A methionine on a helix near the end of the target chain anchors this site, with four side chains of the starting nanobody gathered around it. The target is a polyketide cyclase from Frigoribacterium.

Target sequence: MRPVAHSASRSMPHPPEVVRRVLVEASTVADWNPALSSVTAPPGPAVVGRAYPIRIRDLVGGRITYLEVGPTLVVHRLVAPGVDEQGEWRLEEARGGTVVTHRLEHRGIVLRVMHRAFEPVPAWRLERLAGVLSTMGRTSG

Starting nanobody (VHH): QLQLVESGGGLVQAGGSMRLSCAASRNVGTMLVGWHRQAPGKQRELVAKILGSIIDYADSVKGRFTISRDNTKNTVYLQMNSLKVEDTAVYYCAAVDFRKREYYWGQGTQVTVSS

Predicted complex (target, then binder):
């Protein structure tokens, strides 16, 4: 059975390393992933392979694990009852900032049945990430 | 629902040091917390901010000011060293809850740097 995937891209006026710093900070995932009500992680870059407890909409518990953390690619997997999602963030340096591409794959049977409801999720997460970065990016002044 | 109270301000000579505290009514360790300042006749400006382990400073204070957090006390600090007359301002603590899109401000604490 093939995974169902959704993708979106957004230009952000920040260097790739600035974008990456937020993406790899596991304690901030609930700030830009609207499905999560909490993540339990210490401050600092995520440790590849370490599972961090999460809660989804204050209803169910699960875990998020970073599978890959590179200069231009961050991959994580979110697992909870009925949920098996792999997420990818690709960072491409561009004039004036970074083009960020977020791709999701859903592998659980419940999420595959509801896949159309998840079509806007990559764009929604990109919007939230842009908001966090915009608030963080006001350092000149 | 979240209250922020600044303390630690006062009068200090140029070249001196001072530490500001921002006491929160609940844990803010997962929020963006920042220090802002407003000098007389000027717009409020960001000074320093912290989100998780990510810390940024305004260019005018980099190397002189340090933001830190003690989550066991729900408190964020601003250590200010090598103070200049230009640092004279009311200093405000702010926190951002990105999930709820809510912004919280303290009442401010006056810092006066005399030459």
């Amino acid at each position: 059975m093939r995974p169902v995937a959704h993708s979106a891209s957004r230009s952000m006026p920040h260097p790739p390393e600035v974008v990456r710093r937020v993406l790899v900070e596991a304690s901030t995932v609930a700030d830009w992933n609207p499905a999560l009500s909490s993540v339990t992680a210490p401050p600092g870059p995520a440790v590849v392979g370490r599972a961090y407890p999460i809660r989804i909409r204050d209803l169910v518990g699960g875990r998020i694990t970073y599978l890959e953390v590179g200069p231009t690619l961050v991959v994580h997997r979110l697992v909870a009852p009925g949920v098996d999602e792999q997420g990818e963030w690709r960072l491409e340096e561009a004039r004036g900032g970074t083009v960020v591409t977020h791709r999701l794959e859903h592998r659980g049977i419940v999420l595959r049945v509801m896949h159309r409801a998840f079509e806007p999720v990559p764009a929604w997460r990109l919007e939230r990430l842009a908001g966090v970065l915009s608030t963080m990016g006001r350092t000149s002044g | 629902q979240l209250q922020l109270v600044e303390s630690g301000g006062g009068l200090v000579q140029a070249g001196g040091s001072m530490r500001l505290s921002c006491a929160a009514s609940r844990n803010v360790g997962t929020m963006l917390v920042g220090w802002h300042r407003q000098a007389p006749g000027k717009q409020r400006e960001l000074v320093a901010k912290i989100l998780g382990s990510i810390i940024d400073y305004a260019d005018s204070v980099k190397g002189r000011f340090t933001i830190s957090r003690d989550n066991t006390k729900n408190t964020v600090y601003l250590q200010m060293n090598s103070l200049k007359v230009e640092d004279t301002a009311v200093y405000y603590c702010a926190a951002v809850d990105f999930r709820k899109r809510e912004y919280y401000w303290g009442q401010g604490t006056q810092v006066t740097v005399s030459s």

All structures and binding effects here are computed estimates, still to be confirmed by experiment. Numbering runs sequentially along each chain rather than by an antibody scheme, and every replacement is in the binder.

The methionine is target Met136, contacted by binder Leu32 in CDR1 and Lys49, Leu51 and Ile54 in CDR2. The starting nanobody is the first running best.

What does S53M do in CDR2? The design is far inferior by the score. Binder Ser53 hydrogen-bonds to target Glu25 through both backbone and side chain, bonds to the Gly44 backbone and rests against Pro43. With methionine, no reliable pose emerges. Its longer side chain has no hydroxyl and probably cannot sustain this polar network.

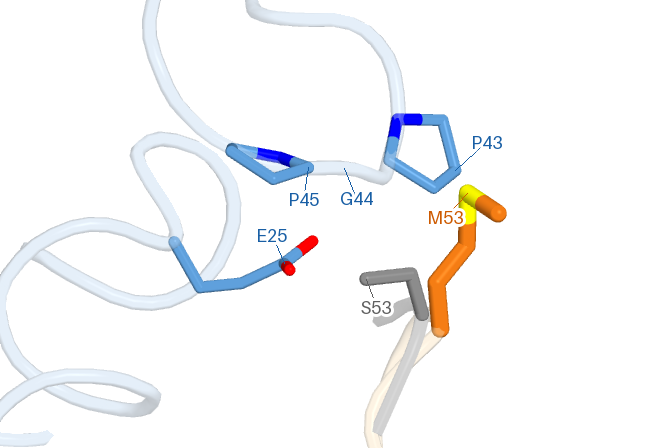
S53M beside target Glu25, Pro43 and Gly44, with the old side chain gray, the new one orange and target residues blue. The close-ups each come from a single predicted structure, whose polar contacts are dashed; the description keeps to bonds found in a majority of the models.

How does K49F fare? It is about level with the running best, which stays. Binder Lys49 hydrogen-bonds to the backbone of target Thr135 and Met136 and leans on Met136. Phenylalanine gives up those bonds and lies against Met136 and Thr139, while binder Ile54 loses its Met136 contact. The new packing may offset the losses.

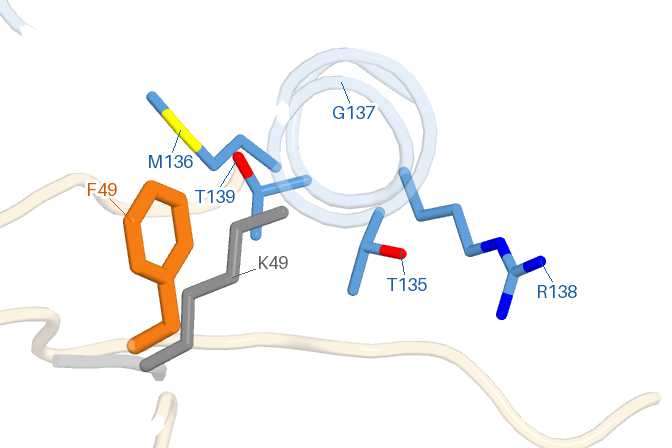
K49F near target Thr135, Met136 and Thr139.

What follows from K49R+G52E+Y57H, all in CDR2? By the score, this design is far inferior. Beforehand, binder Lys49 bonds to the target backbone, Gly52 grazes target Glu25, Ser27 and Pro43, and binder Tyr57 brushes target Thr139. The variant cannot be placed with confidence. A glutamate near target Glu25 could be repelled, but the three effects cannot be separated.

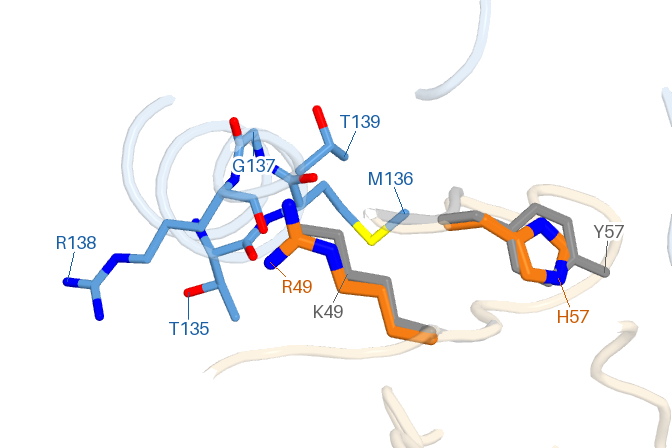
K49R and Y57H laid onto the earlier design's pose, near target Thr135, Met136 and Thr139.

And G52M+S53T+Y57N, in the same loop? The result is again far inferior, with no dependable model of the complex. Threonine keeps a hydroxyl at binder position 53 but adds a methyl branch, and methionine adds bulk next door. Crowding near target Glu25 and Pro43 is plausible, though Y57N may also contribute.

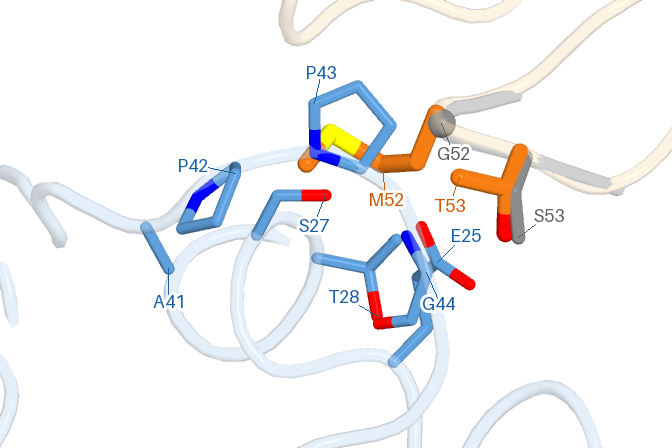
S53T and G52M laid onto the earlier design's pose, near target Glu25, Ser27, Pro43 and Gly44.

What does G52F do alone? It leaves the design far inferior by the score and its pose uncertain. Binder Gly52 hardly meets the target, yet light contact need not mean spare room. Glycine may let the loop approach target Glu25, Ser27 and Pro43, or allow a turn that other residues resist.

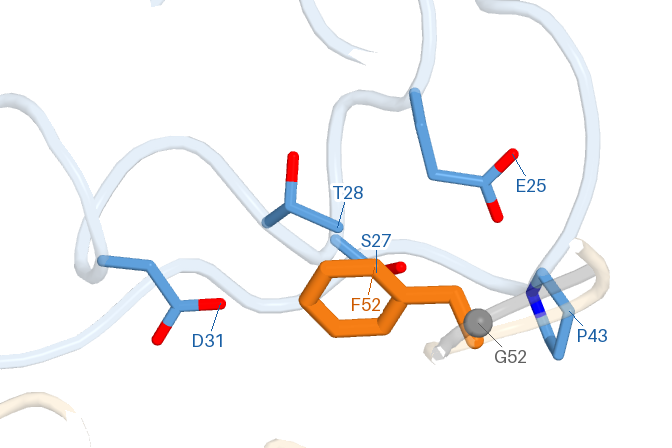
G52F laid onto the earlier design's pose, near target Glu25, Ser27 and Pro43.

How does L51W compare, one position earlier? It is far superior by the score and becomes the running best. Binder Leu51 touches target Thr28 and Met136. Tryptophan keeps both, extends to Val22, Asp31, Trp32 and Val132, and hydrogen-bonds to Asp31. Its broad ring probably fills a largely nonpolar hollow between helices that leucine only partly occupies. Meanwhile, binder Arg99 trades contact with target Ser37 for packing against Asp31 and a bond to the Ala30 backbone.

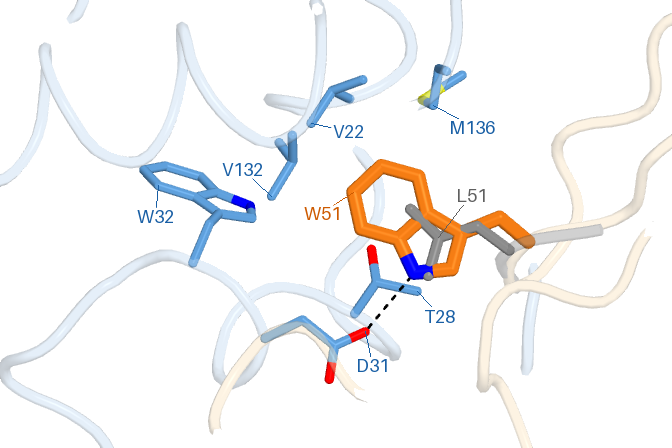
L51W among target Val22, Thr28, Asp31, Trp32, Val132 and Met136.

With binder Trp51 in place, what does S53Q bring? This design is far inferior to the running best and has no trustworthy pose. Glutamine can form hydrogen bonds, but its amide reaches farther than serine's hydroxyl. Bridging target Glu25 and the Gly44 backbone seems to require the proper length as well as polarity.

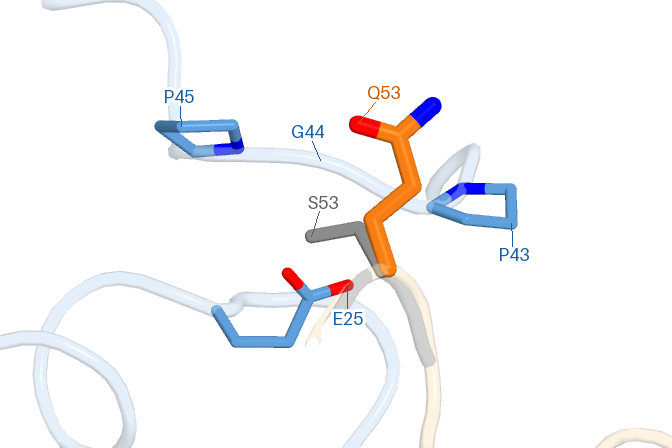
S53Q beside target Glu25, Pro43 and Gly44.

What about S53R? The score marks it as far inferior too. Arginine could in principle pair with target Glu25, but no convincing arrangement is predicted. An opposite charge on a long, flexible side chain apparently cannot stand in for serine's compact bonds.

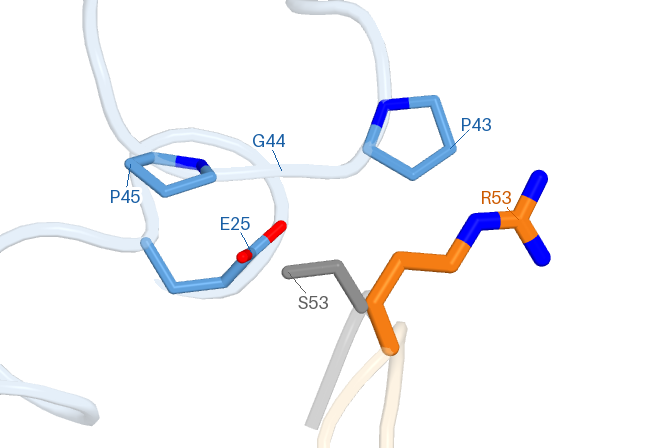
S53R beside target Glu25, Pro43 and Gly44.

What happens with M31R+W51Y+Y103E, spanning all three CDRs? The design is superior by the score, and all three replacements pass into the running best. Binder Tyr51 retains the hydrogen bond to target Asp31 and packing with Thr28, Val132 and Met136, though it no longer reaches Val22 or Trp32. Where binder Tyr103 only skimmed target Thr135, Glu103 forms a salt bridge with Arg138. Binder position 31 has no lasting contact before or after.

Elsewhere, binder Thr30 gains contact with target Pro43, and binder Arg99 shifts its packing from target Asp31 back to Ser37. No single replacement can be credited with the gain.

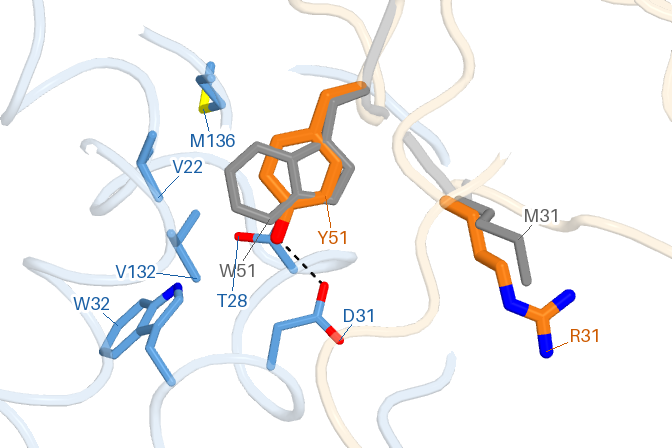
W51Y and M31R, with target Thr28, Asp31, Trp32, Val132 and Met136.

Where does G52R+S53T+E103D land? It is far inferior by the score, and its placement is unresolved. The replacements alter both the binder turn facing target Glu25 and the binder's partner for target Arg138. Losing Gly52 and Ser53 is a likely cause, given the single replacements there, although this design isolates neither.

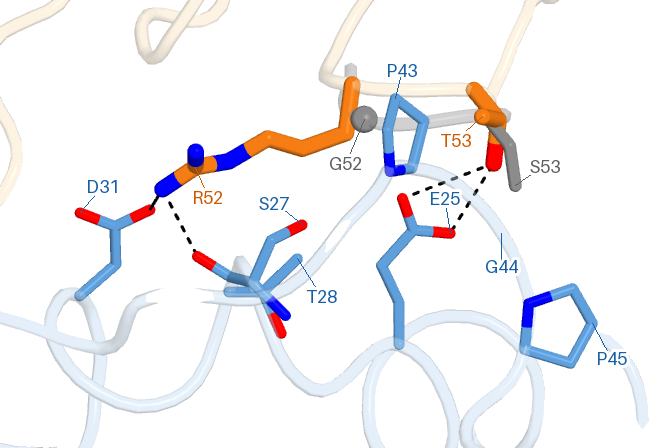
S53T and G52R near target Glu25, Ser27, Pro43 and Gly44.

What is the effect of T30V+I55T+F98Y? A far inferior design results. Binder Thr30 sits against target Ser27 and Pro43, whereas valine, similar in shape but nonpolar, holds no steady contact. Binder position 55 still just grazes target Arg21, and binder Tyr98 keeps phenylalanine's contacts with target Asp31, Val132 and Thr135. The pose shifts, bringing binder Leu32 against target Thr135 and breaking the running best's salt bridge between binder Asp56 and target Arg21. The lost contacts may explain the drop.

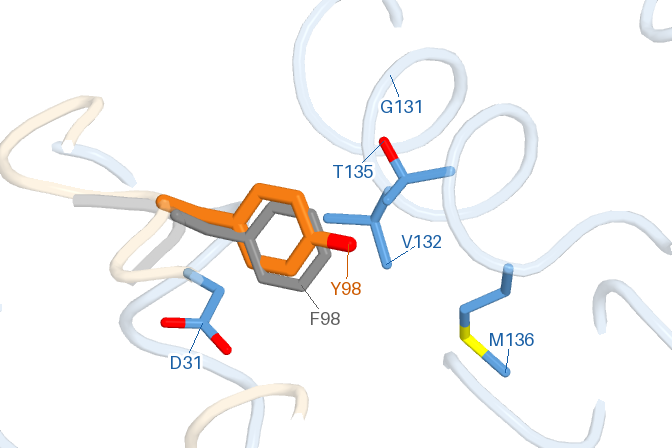
F98Y near target Asp31, Val132 and Thr135.

What does Y51F change? The score is essentially unchanged, and tyrosine stays. Without the hydroxyl, binder Phe51 cannot hydrogen-bond to target Asp31, but it packs there and still meets Thr28, Val132 and Met136. Binder Thr30 leaves target Pro43, and binder Arg99 exchanges target Ser37 for Asp31. The ring therefore seems to matter more than the hydrogen bond.

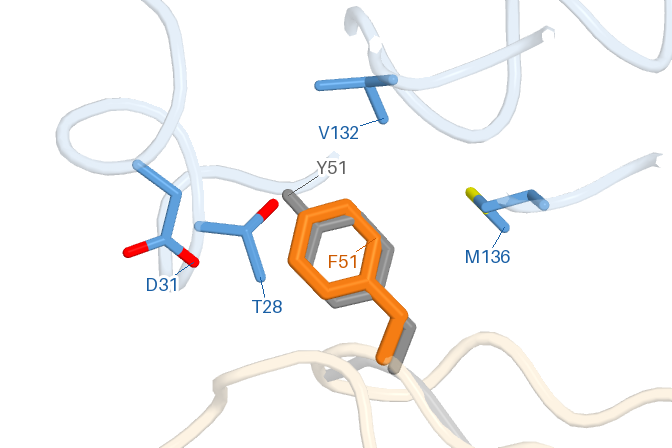
Y51F among target Thr28, Asp31, Val132 and Met136.

How does Y51V+D56P+F98Y turn out? It proves far inferior by the score, with no credible pose. Valine removes the ring lying against target Val132 and Met136, while proline removes the charge paired with target Arg21 and restricts the binder backbone. Either could hurt, and the share due to F98Y is unknown.

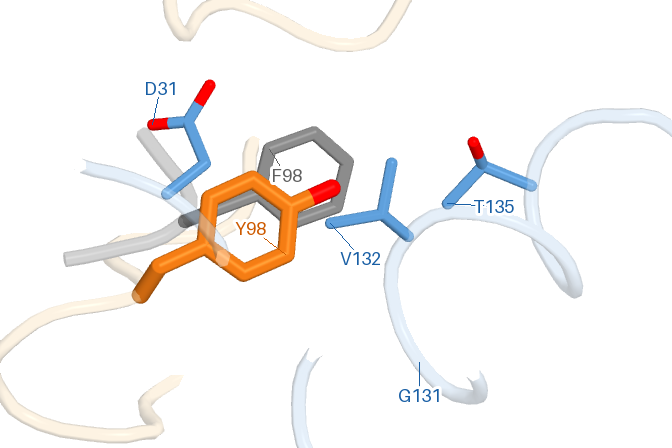
F98Y beside target Asp31, Gly131, Val132 and Thr135.

What comes of L32H+S53Y+I54L? Against the running best, it is far inferior. Binder His32 hydrogen-bonds to target Thr135, which Leu32 only brushed. Binder Tyr53 spreads over target Arg21, Glu25, Gly44 and Pro45, keeping its backbone bond to Glu25 but losing serine's side-chain bonds. Binder Leu54 retains target Arg21 and Met136 but misses Val22.

In the shifted pose, binder Lys49 and Tyr51 gain contacts with target Thr135 and Asp31, respectively, while binder Leu46 leaves target Thr139 and binder Asp56 loses its salt bridge. The added contacts apparently fail to make up for those lost.

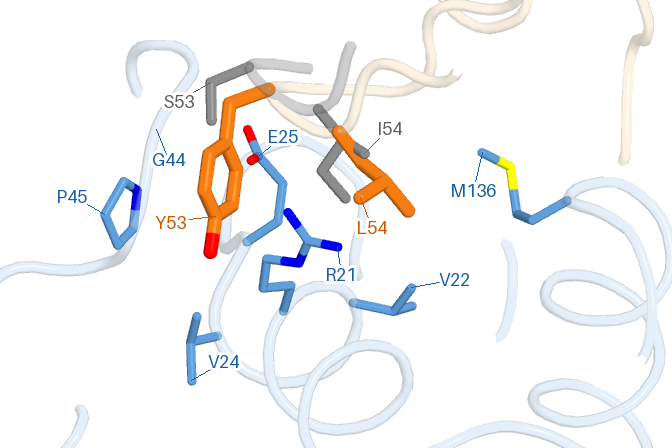
S53Y and I54L near target Arg21, Val22, Glu25, Gly44 and Met136.

How does Y51I perform? By the score, it is far inferior. Isoleucine still touches target Thr28 and Met136, but loses Val132 and the bond to Asp31. Binder Leu32 gains target Thr135, while binder Thr30 and Asp56 lose target Pro43 and Arg21, respectively. A branched aliphatic side chain probably cannot span the hollow as a flat ring does.

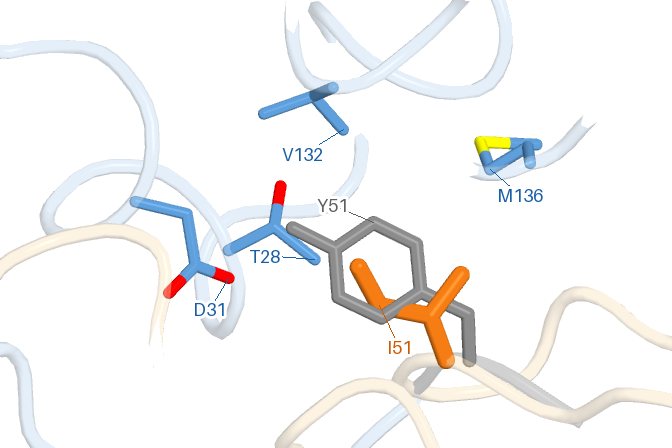
Y51I among target Thr28, Asp31, Val132 and Met136.

And Y51R? It too is far inferior. Arginine keeps tyrosine's packing partners, hydrogen-bonds to target Thr28 and forms a salt bridge with Asp31, so its own contacts do not explain the result. Partly burying a charge may cost more than those bonds return. Elsewhere, binder Arg101 presses against the like-charged target Arg128, and binder Thr30 and Asp56 again lose target Pro43 and Arg21.

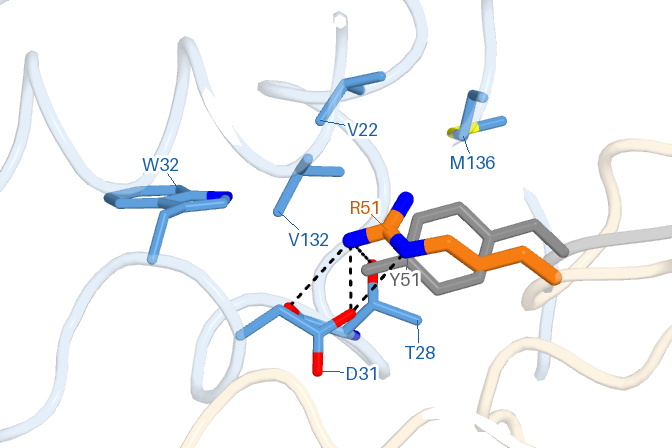
Y51R among target Thr28, Asp31, Val132 and Met136.

What does F98Y+R99K+K100R do in CDR3? The design is inferior by the score. Binder Tyr98 keeps phenylalanine's partners, and position 100 still has no stable contact. Binder Arg99 packs against target Ala30 and Ser37 and bonds to the Leu36 backbone; lysine bonds to the Ala30 and Leu36 backbones but loses that packing. Binder Leu32 gains target Thr135. Losing arginine's flat tip or adding tyrosine's hydroxyl could be responsible.

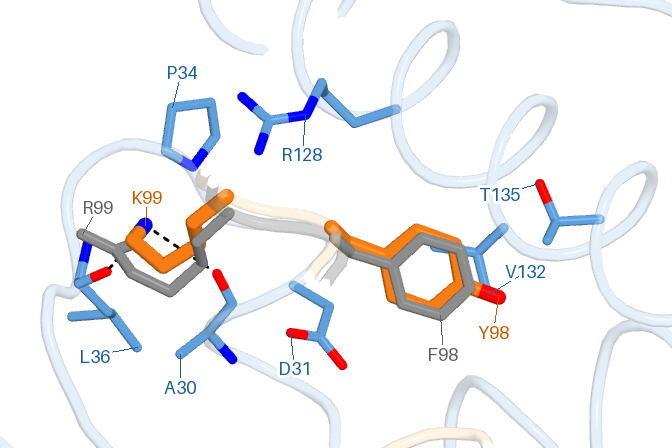
F98Y and R99K near target Ala30, Asp31, Leu36, Val132 and Thr135.

What does E103D do alone? It is about equal by the score, so glutamate stays. The shorter aspartate loses the salt bridge to target Arg138 and finds no steady partner, while binder Leu32 settles against target Thr135. The bridge thus appears to add little to predicted binding.

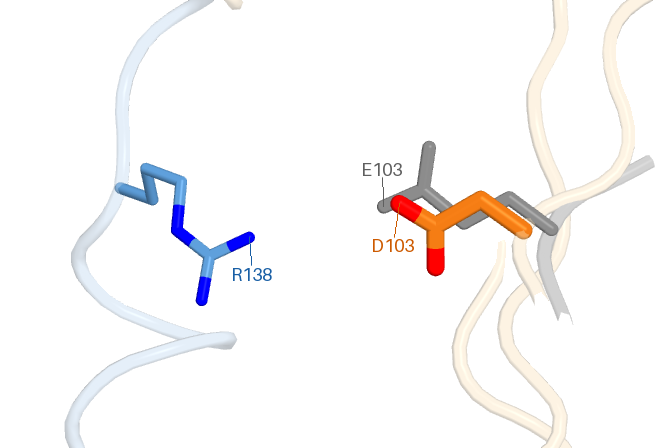
E103D beside target Arg138.

The best design overall carries M31R+L51Y+Y103E relative to the start. It is far superior to the start by the score, and its interface is predicted with confidence.

Final sequence: QLQLVESGGGLVQAGGSMRLSCAASRNVGTRLVGWHRQAPGKQRELVAKIYGSIIDYADSVKGRFTISRDNTKNTVYLQMNSLKVEDTAVYYCAAVDFRKREEYWGQGTQVTVSS

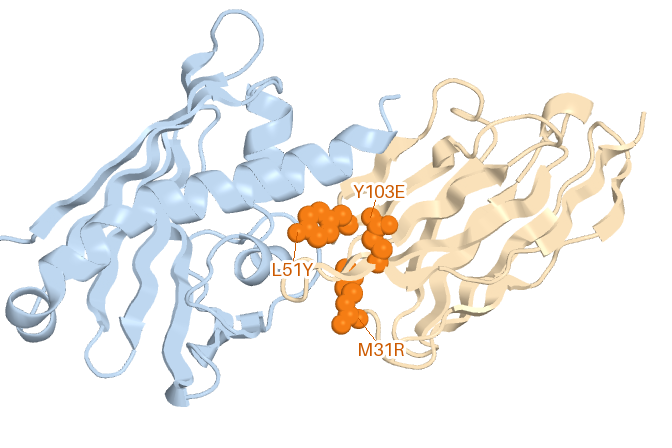
The whole final complex, with the target pale blue, the binder pale orange and the side chains that differ from the start as orange spheres.

For this target, the predictions favor an aromatic ring at binder position 51, against target Thr28, Val132 and Met136. Tryptophan far outranks leucine, tyrosine and phenylalanine are comparable, and isoleucine and arginine fall far behind tyrosine. Beside the ring, they favor binder Gly52 and Ser53, whose small hydroxyl links target Glu25 and Gly44.

Binder Thr30, Ile54, Asp56, Phe98 and Arg99 supply the surrounding packing and polar contacts and seem worth keeping, although they were changed only in combinations. Binder position 49 tolerates phenylalanine, and position 103 tolerates aspartate. The predictions argue most clearly against a nonaromatic residue at binder position 51 and against larger side chains at 52 or 53.